Client: My target is a metal-binding protein from Rhodobacterales, or possibly one domain of it: MRPEKGDAVISVCANCEGGVALYEALGALVGDEPLRLVPCMNACAQGGALAIREPGREAYLFGGVSAAMAPDLVTFLRLYRAAPKGRIEDARPMGALRHCLIGRIPA

My starting design is an antibody Fv: VH: QVQLVQSGAEVKKPGASVKVSCKASGYTFTSYFMHWVRQAPGQGLEWMGEIFPSDGDTNYNEKFKSRVTMTRDTSTSTVYMELSSLRSEDTAVYYCARESPRIGLTLWGQGTTVTVSS VL: DIQMTQSPSSLSASVGDRVTITCRASQGIYKFLAWYQQKPGKAPKLLIYSASKLHTGVPSRFSGSGSGTDFTFTISSLQPEDIATYYCQQYFITVWTFGQGTKLEIK

How does it sit?

Consultant: All structures and binding changes here are computed predictions, not measurements. Numbering is sequential along each chain; H: and L: mark the heavy and light chains, and unprefixed residues are the target's.

H:Glu50 and H:Glu99 form salt bridges with Arg36, as H:Asp55 and H:Asp57 do with Arg53. H:Phe33 and H:Phe52 cover Val9 and Pro34, while H:Arg102 lies against the helix at Tyr23 and Gly27. Light-chain aromatics gather around Val20 and Leu37.

Client: What does H:T28W/H:E99H do?

Consultant: H:Thr28 in CDR-H1 has no lasting target contact, while H:Glu99 in CDR-H3 pairs with Arg36. The mutant is predicted to bind far more weakly and has no reliable pose. Losing the salt bridge is the likelier cause, though the mutations are not separated.

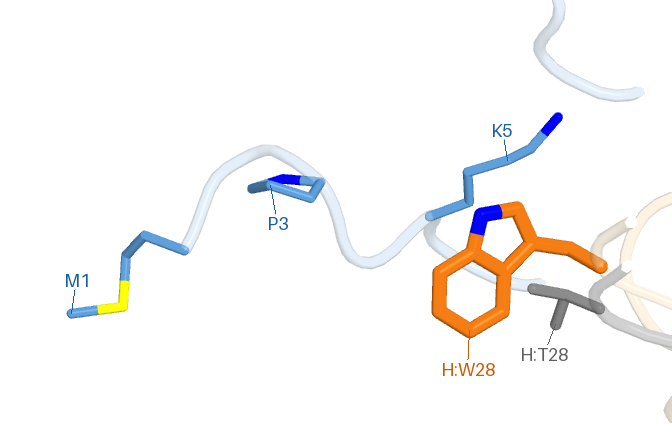
H:T28W with Met1, Pro3 and Lys5, showing the old side chain in gray, the new one in orange and target residues in blue. Each close-up shows one of several predicted models, with close polar atoms joined by dashes; the description keeps to bonds found in a majority of the models.

Client: And H:T28F/H:R102I?

Consultant: Unlike H:Thr28, H:Arg102 in CDR-H3 is engaged, touching Tyr23 and Gly27 and hydrogen-bonding to the Gly31 backbone. The pair comes out far behind in the prediction. Its placement is uncertain, but an isoleucine side chain cannot donate that bond, which may contribute.

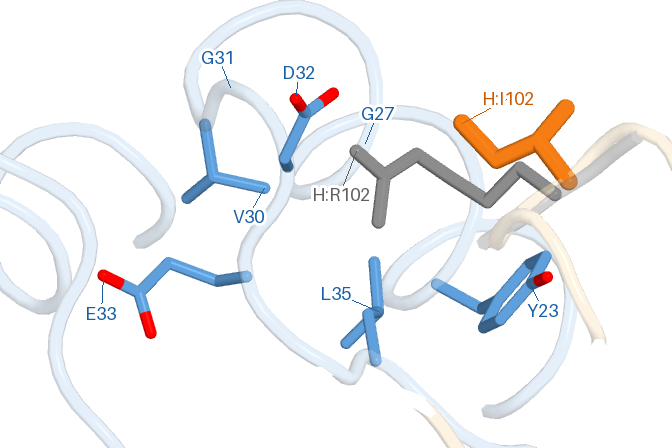
H:R102I overlaid on the reference pose, with Tyr23, Gly27 and Gly31.

Client: What about H:F33S/L:I93R?

Consultant: H:Phe33 in CDR-H1 rests against Val9, Pro34 and Arg36; L:Ile93 in CDR-L3 grazes Ala14 and Val38. These mutations are expected to hurt badly, and no dependable pose emerges. Serine may leave a hollow where the ring sits, and arginine may suit its nonpolar neighbours poorly.

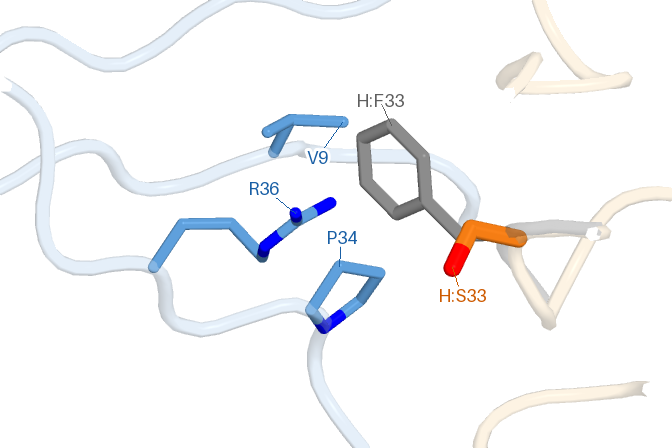
H:F33S overlaid on the reference pose, with Val9, Pro34 and Arg36.

Client: How does L:F32Y fare?

Consultant: L:Phe32 in CDR-L1 lies against Val20, Tyr23 and Leu37. The mutation is predicted to improve binding, so this mutant replaces the starting design as the reference. Tyrosine keeps that packing and adds a hydrogen bond to Glu24, which probably explains the gain.

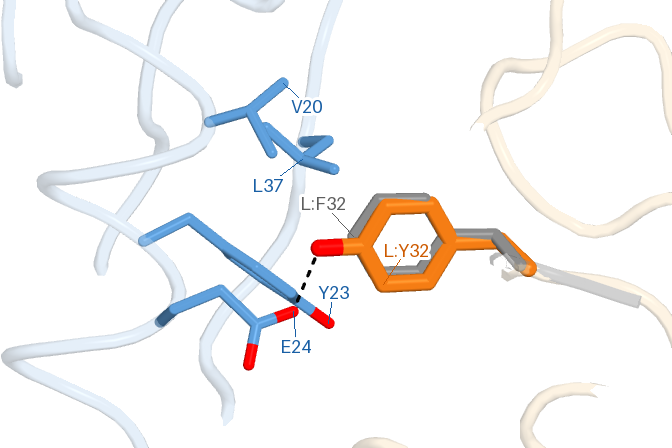
L:F32Y with Val20, Tyr23, Glu24 and Leu37.

Client: What happens with H:F52E?

Consultant: H:Phe52 in CDR-H2 covers Asp7, Val9 and Pro34. Glutamate is predicted to impair binding and is not kept. It forms a salt bridge with Arg53, but the ring's packing goes, along with hydrogen bonds from H:Ser31 and H:Ser54 to Asp7. The new charge pair apparently cannot repay those losses.

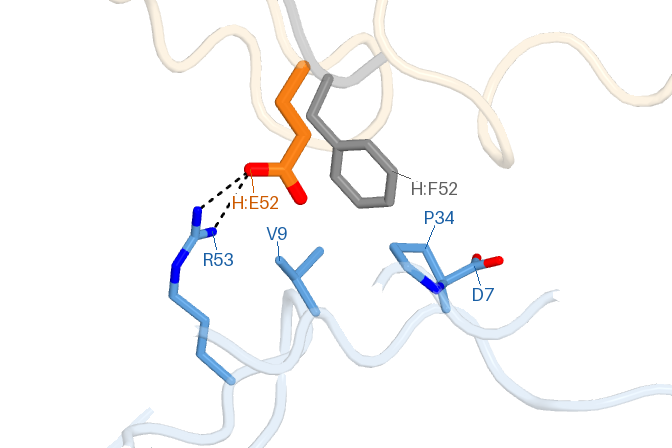
H:F52E with Asp7, Val9, Pro34 and Arg53.

Client: And H:F52D/H:R102L?

Consultant: This replaces the same ring together with H:Arg102, which now contacts Tyr23, Gly27 and Leu35 and bonds to the Gly31 and Glu33 backbone. The combination is predicted to be strongly deleterious. Without a trustworthy pose, I can only infer that lost packing and lost backbone bonds may both contribute.

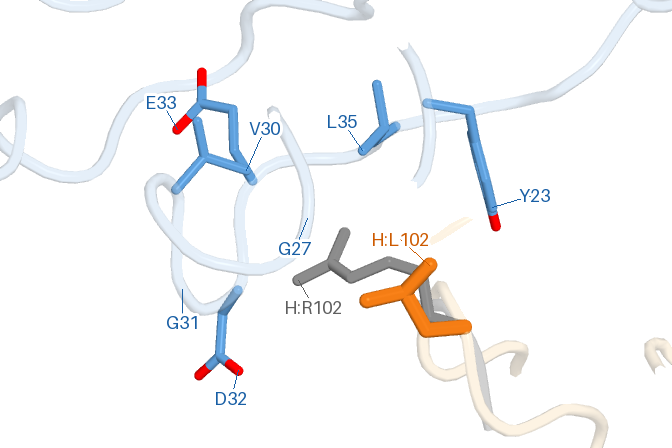
H:R102L overlaid on the reference pose, with Tyr23, Gly31, Glu33 and Leu35.

Client: What does H:P101V/L:Y30Q give?

Consultant: H:Pro101 in CDR-H3 skims Asp32, Glu33 and Pro34, and L:Tyr30 in CDR-L1 leans on Val20. The mutant is predicted to bind much more weakly. Valine makes only glancing contact and glutamine still meets Val20, but H:Arg102 loses its bond to Gly31. A shifted CDR-H3 or the missing aromatic ring could be responsible.

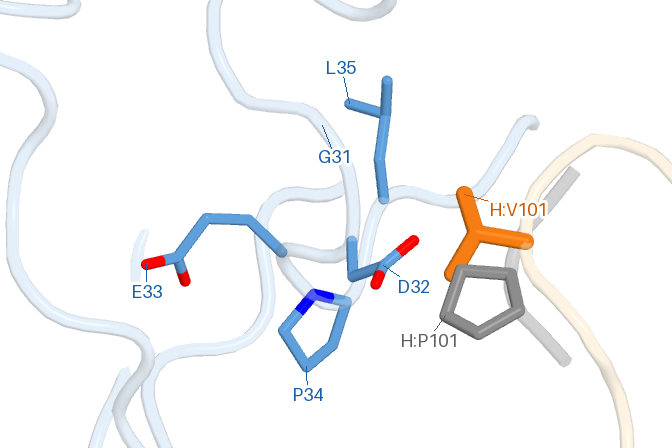
H:P101V with the target stretch from Gly31 to Leu35.

Client: How about L:I93D?

Consultant: L:Ile93 lightly touches Ala14, Leu37, Val38 and Pro39. Aspartate comes out behind in the prediction, so the reference stands. It finds no stable contact, although H:Pro101 and L:Tyr32 gain some packing elsewhere. A charge is probably unwelcome beside this nonpolar patch.

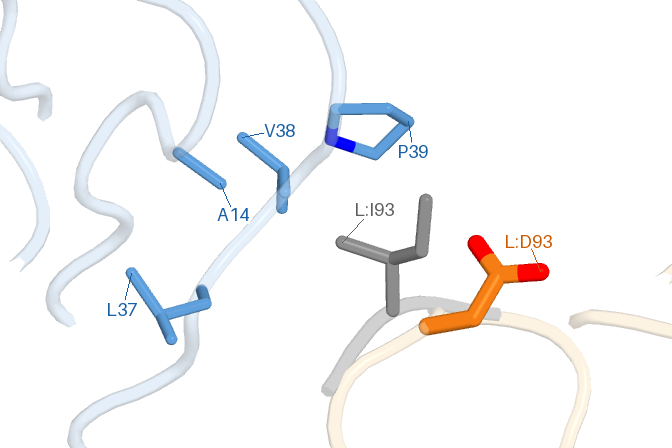
L:I93D with Ala14, Leu37, Val38 and Pro39.

Client: And H:Y32H/H:P101S?

Consultant: H:Tyr32 in CDR-H1 just brushes Asp32, and H:Pro101 only skims that same target loop. The pair is expected to help, and both mutations enter the reference. Histidine has no persistent contact, while serine hydrogen-bonds to the Glu33 and Leu35 backbone; H:Ser54 loses its bond to Asp7. A small polar residue satisfying exposed backbone is a plausible explanation, but neither mutation appears alone.

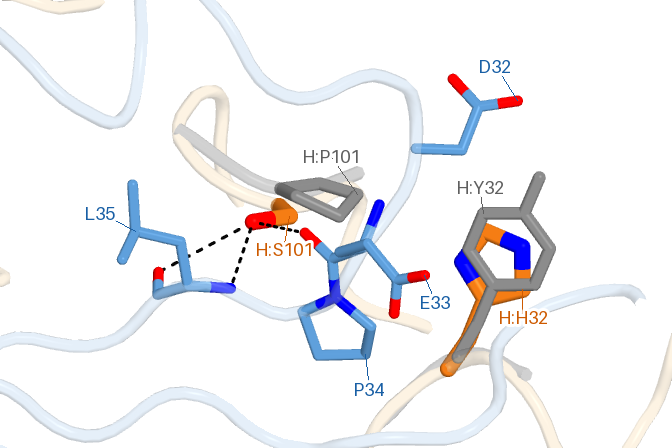
H:P101S and H:Y32H with Asp32, Glu33, Pro34 and Leu35.

Client: What about H:F52E/L:Y32F?

Consultant: Here H:Phe52 covers Val9 and Pro34, and L:Tyr32 bonds to Glu24 while resting on Val20, Tyr23 and Leu37. The mutant falls far behind in the prediction. Glutamate again trades packing for a bridge to Arg53, and phenylalanine keeps its packing but loses the Glu24 bond. The penalties seem to accumulate, consistent with the earlier single mutants.

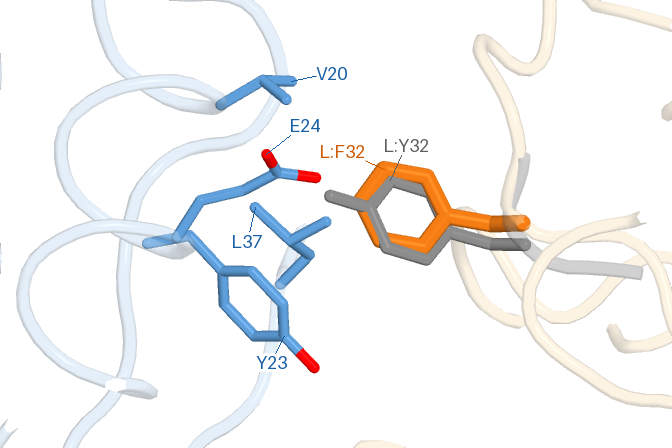
L:Y32F with Val20, Tyr23, Glu24 and Leu37.

Client: What does H:E50V do?

Consultant: H:Glu50 in CDR-H2 forms a salt bridge with Arg36. This mutation alone is predicted to impair binding severely, leaving no reliable pose. Valine cannot pair with arginine, and the remaining H:Glu99 seems insufficient by itself.

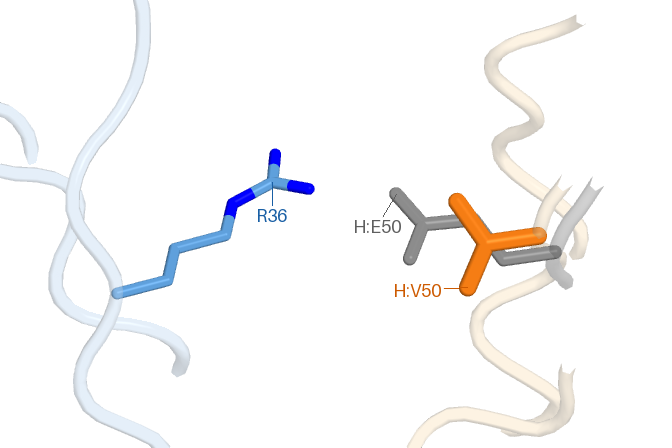
H:E50V with Arg36.

Client: And L:I93T?

Consultant: L:Ile93 now grazes Ala14, Val38 and Pro39. Threonine is predicted to be about neutral, so the reference is unchanged. It settles against Pro39, and L:Thr94 meets Val38, while H:Ser54 regains its Asp7 bond but leaves Pro55. These small shifts may roughly balance.

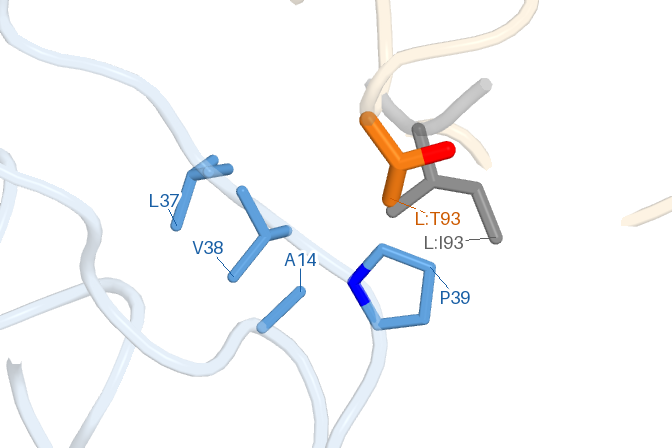
L:I93T with Ala14, Leu37, Val38 and Pro39.

Client: How does H:E99D/L:Y30E fare?

Consultant: H:Glu99 pairs with Arg36, and L:Tyr30 rests on Val20. Together the mutations are expected to hurt greatly. Aspartate hardly reaches Arg36, and H:Arg102 loses its Glu33 backbone bond. The new glutamate still contacts Val20, now joined by L:Phe92. The shorter acid probably lacks the reach for a salt bridge, though a charge beside Val20 may also be costly.

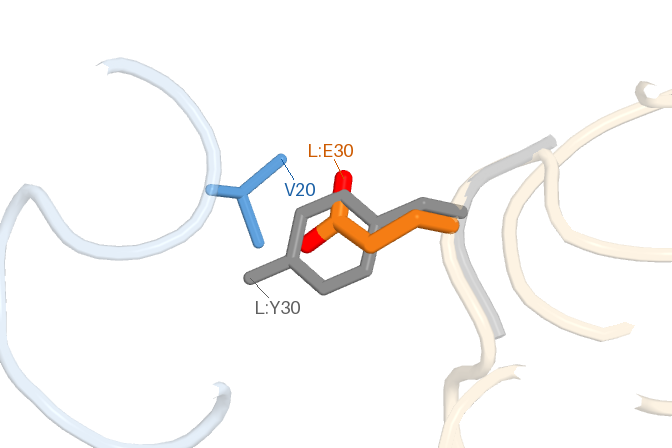
L:Y30E with Val20.

Client: What about H:S31P/L:I93T?

Consultant: H:Ser31 in CDR-H1 hydrogen-bonds to Asp7, and L:Ile93 has the same light contacts as before. The pair is predicted to be beneficial and becomes the reference. Proline lies against Asp7, L:Thr93 against Val38 and Pro39, and L:Thr94 against Val38, while H:Ser54 bonds to Asp7 again. Since L:I93T alone makes little difference, proline seems to supply the gain, by itself or with threonine, perhaps by stiffening its loop.

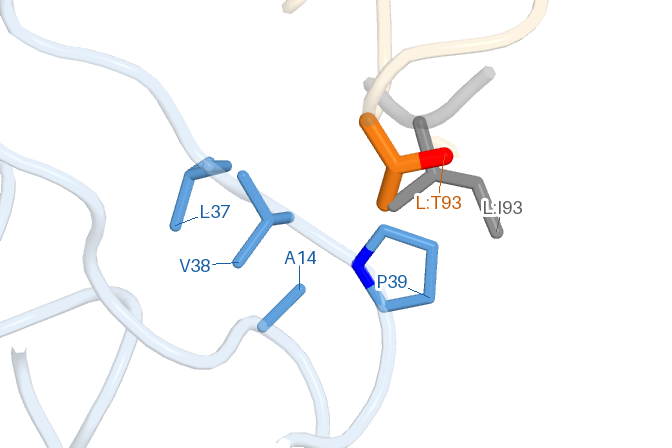
L:I93T in the double mutant, with Ala14, Leu37, Val38 and Pro39.

Client: And H:F52L?

Consultant: H:Phe52 covers Asp7, Val9 and Pro34. The leucine mutant is predicted to bind more weakly and is not kept. Leucine only brushes Val9, H:Pro31 and H:Ser54 lose their respective packing and hydrogen bond with Asp7, and H:Phe33 slips off Val9. Hydrophobicity alone seems insufficient; the broad ring probably also supports its neighbours.

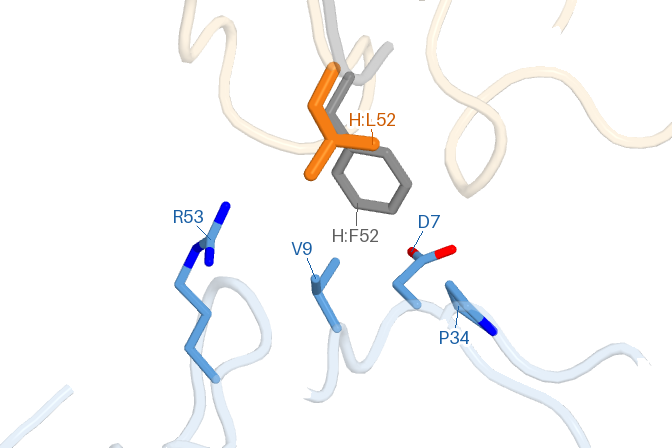
H:F52L with Asp7, Val9, Pro34 and Arg53.

Client: Which design is best overall?

Consultant: The one carrying H:S31P/H:Y32H/H:P101S/L:F32Y/L:I93T. It is predicted to bind far more tightly than the starting design, with a confidently modelled interface. Its sequence is: VH: QVQLVQSGAEVKKPGASVKVSCKASGYTFTPHFMHWVRQAPGQGLEWMGEIFPSDGDTNYNEKFKSRVTMTRDTSTSTVYMELSSLRSEDTAVYYCARESSRIGLTLWGQGTTVTVSS VL: DIQMTQSPSSLSASVGDRVTITCRASQGIYKYLAWYQQKPGKAPKLLIYSASKLHTGVPSRFSGSGSGTDFTFTISSLQPEDIATYYCQQYFTTVWTFGQGTKLEIK

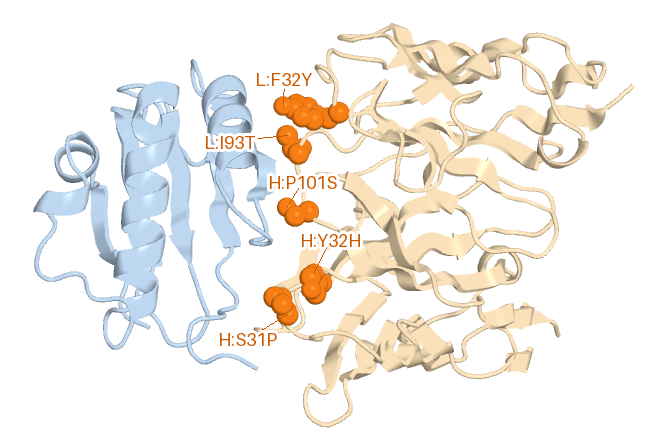
The whole final complex, with the target in pale blue, the binder in pale orange and the side chains that differ from the start as orange spheres.

Client: So what does this target want from a binder?

Consultant: The predictions favor glutamates at H:50 and H:99 to reach Arg36, and aromatic rings at H:33 and H:52 over Val9 and Pro34. The evidence is cleanest for H:50 and H:52, where single mutants isolate the effect. At L:32 they favor tyrosine, which combines packing with a hydrogen bond to Glu24.

Double mutants suggest keeping arginine at H:102 and serine at H:101 to engage the target backbone around Gly31 to Leu35, and tyrosine at L:30 over Val20. They also support proline at H:31 beside Asp7, together with threonine at L:93 beside Val38 and Pro39.

The predictions argue against removing or shortening the acids around Arg36, putting aliphatic residues at H:102, or placing a charge at L:93. They also disfavor giving up the ring at H:52, whether for a smaller hydrophobic side chain or for another salt bridge to Arg53.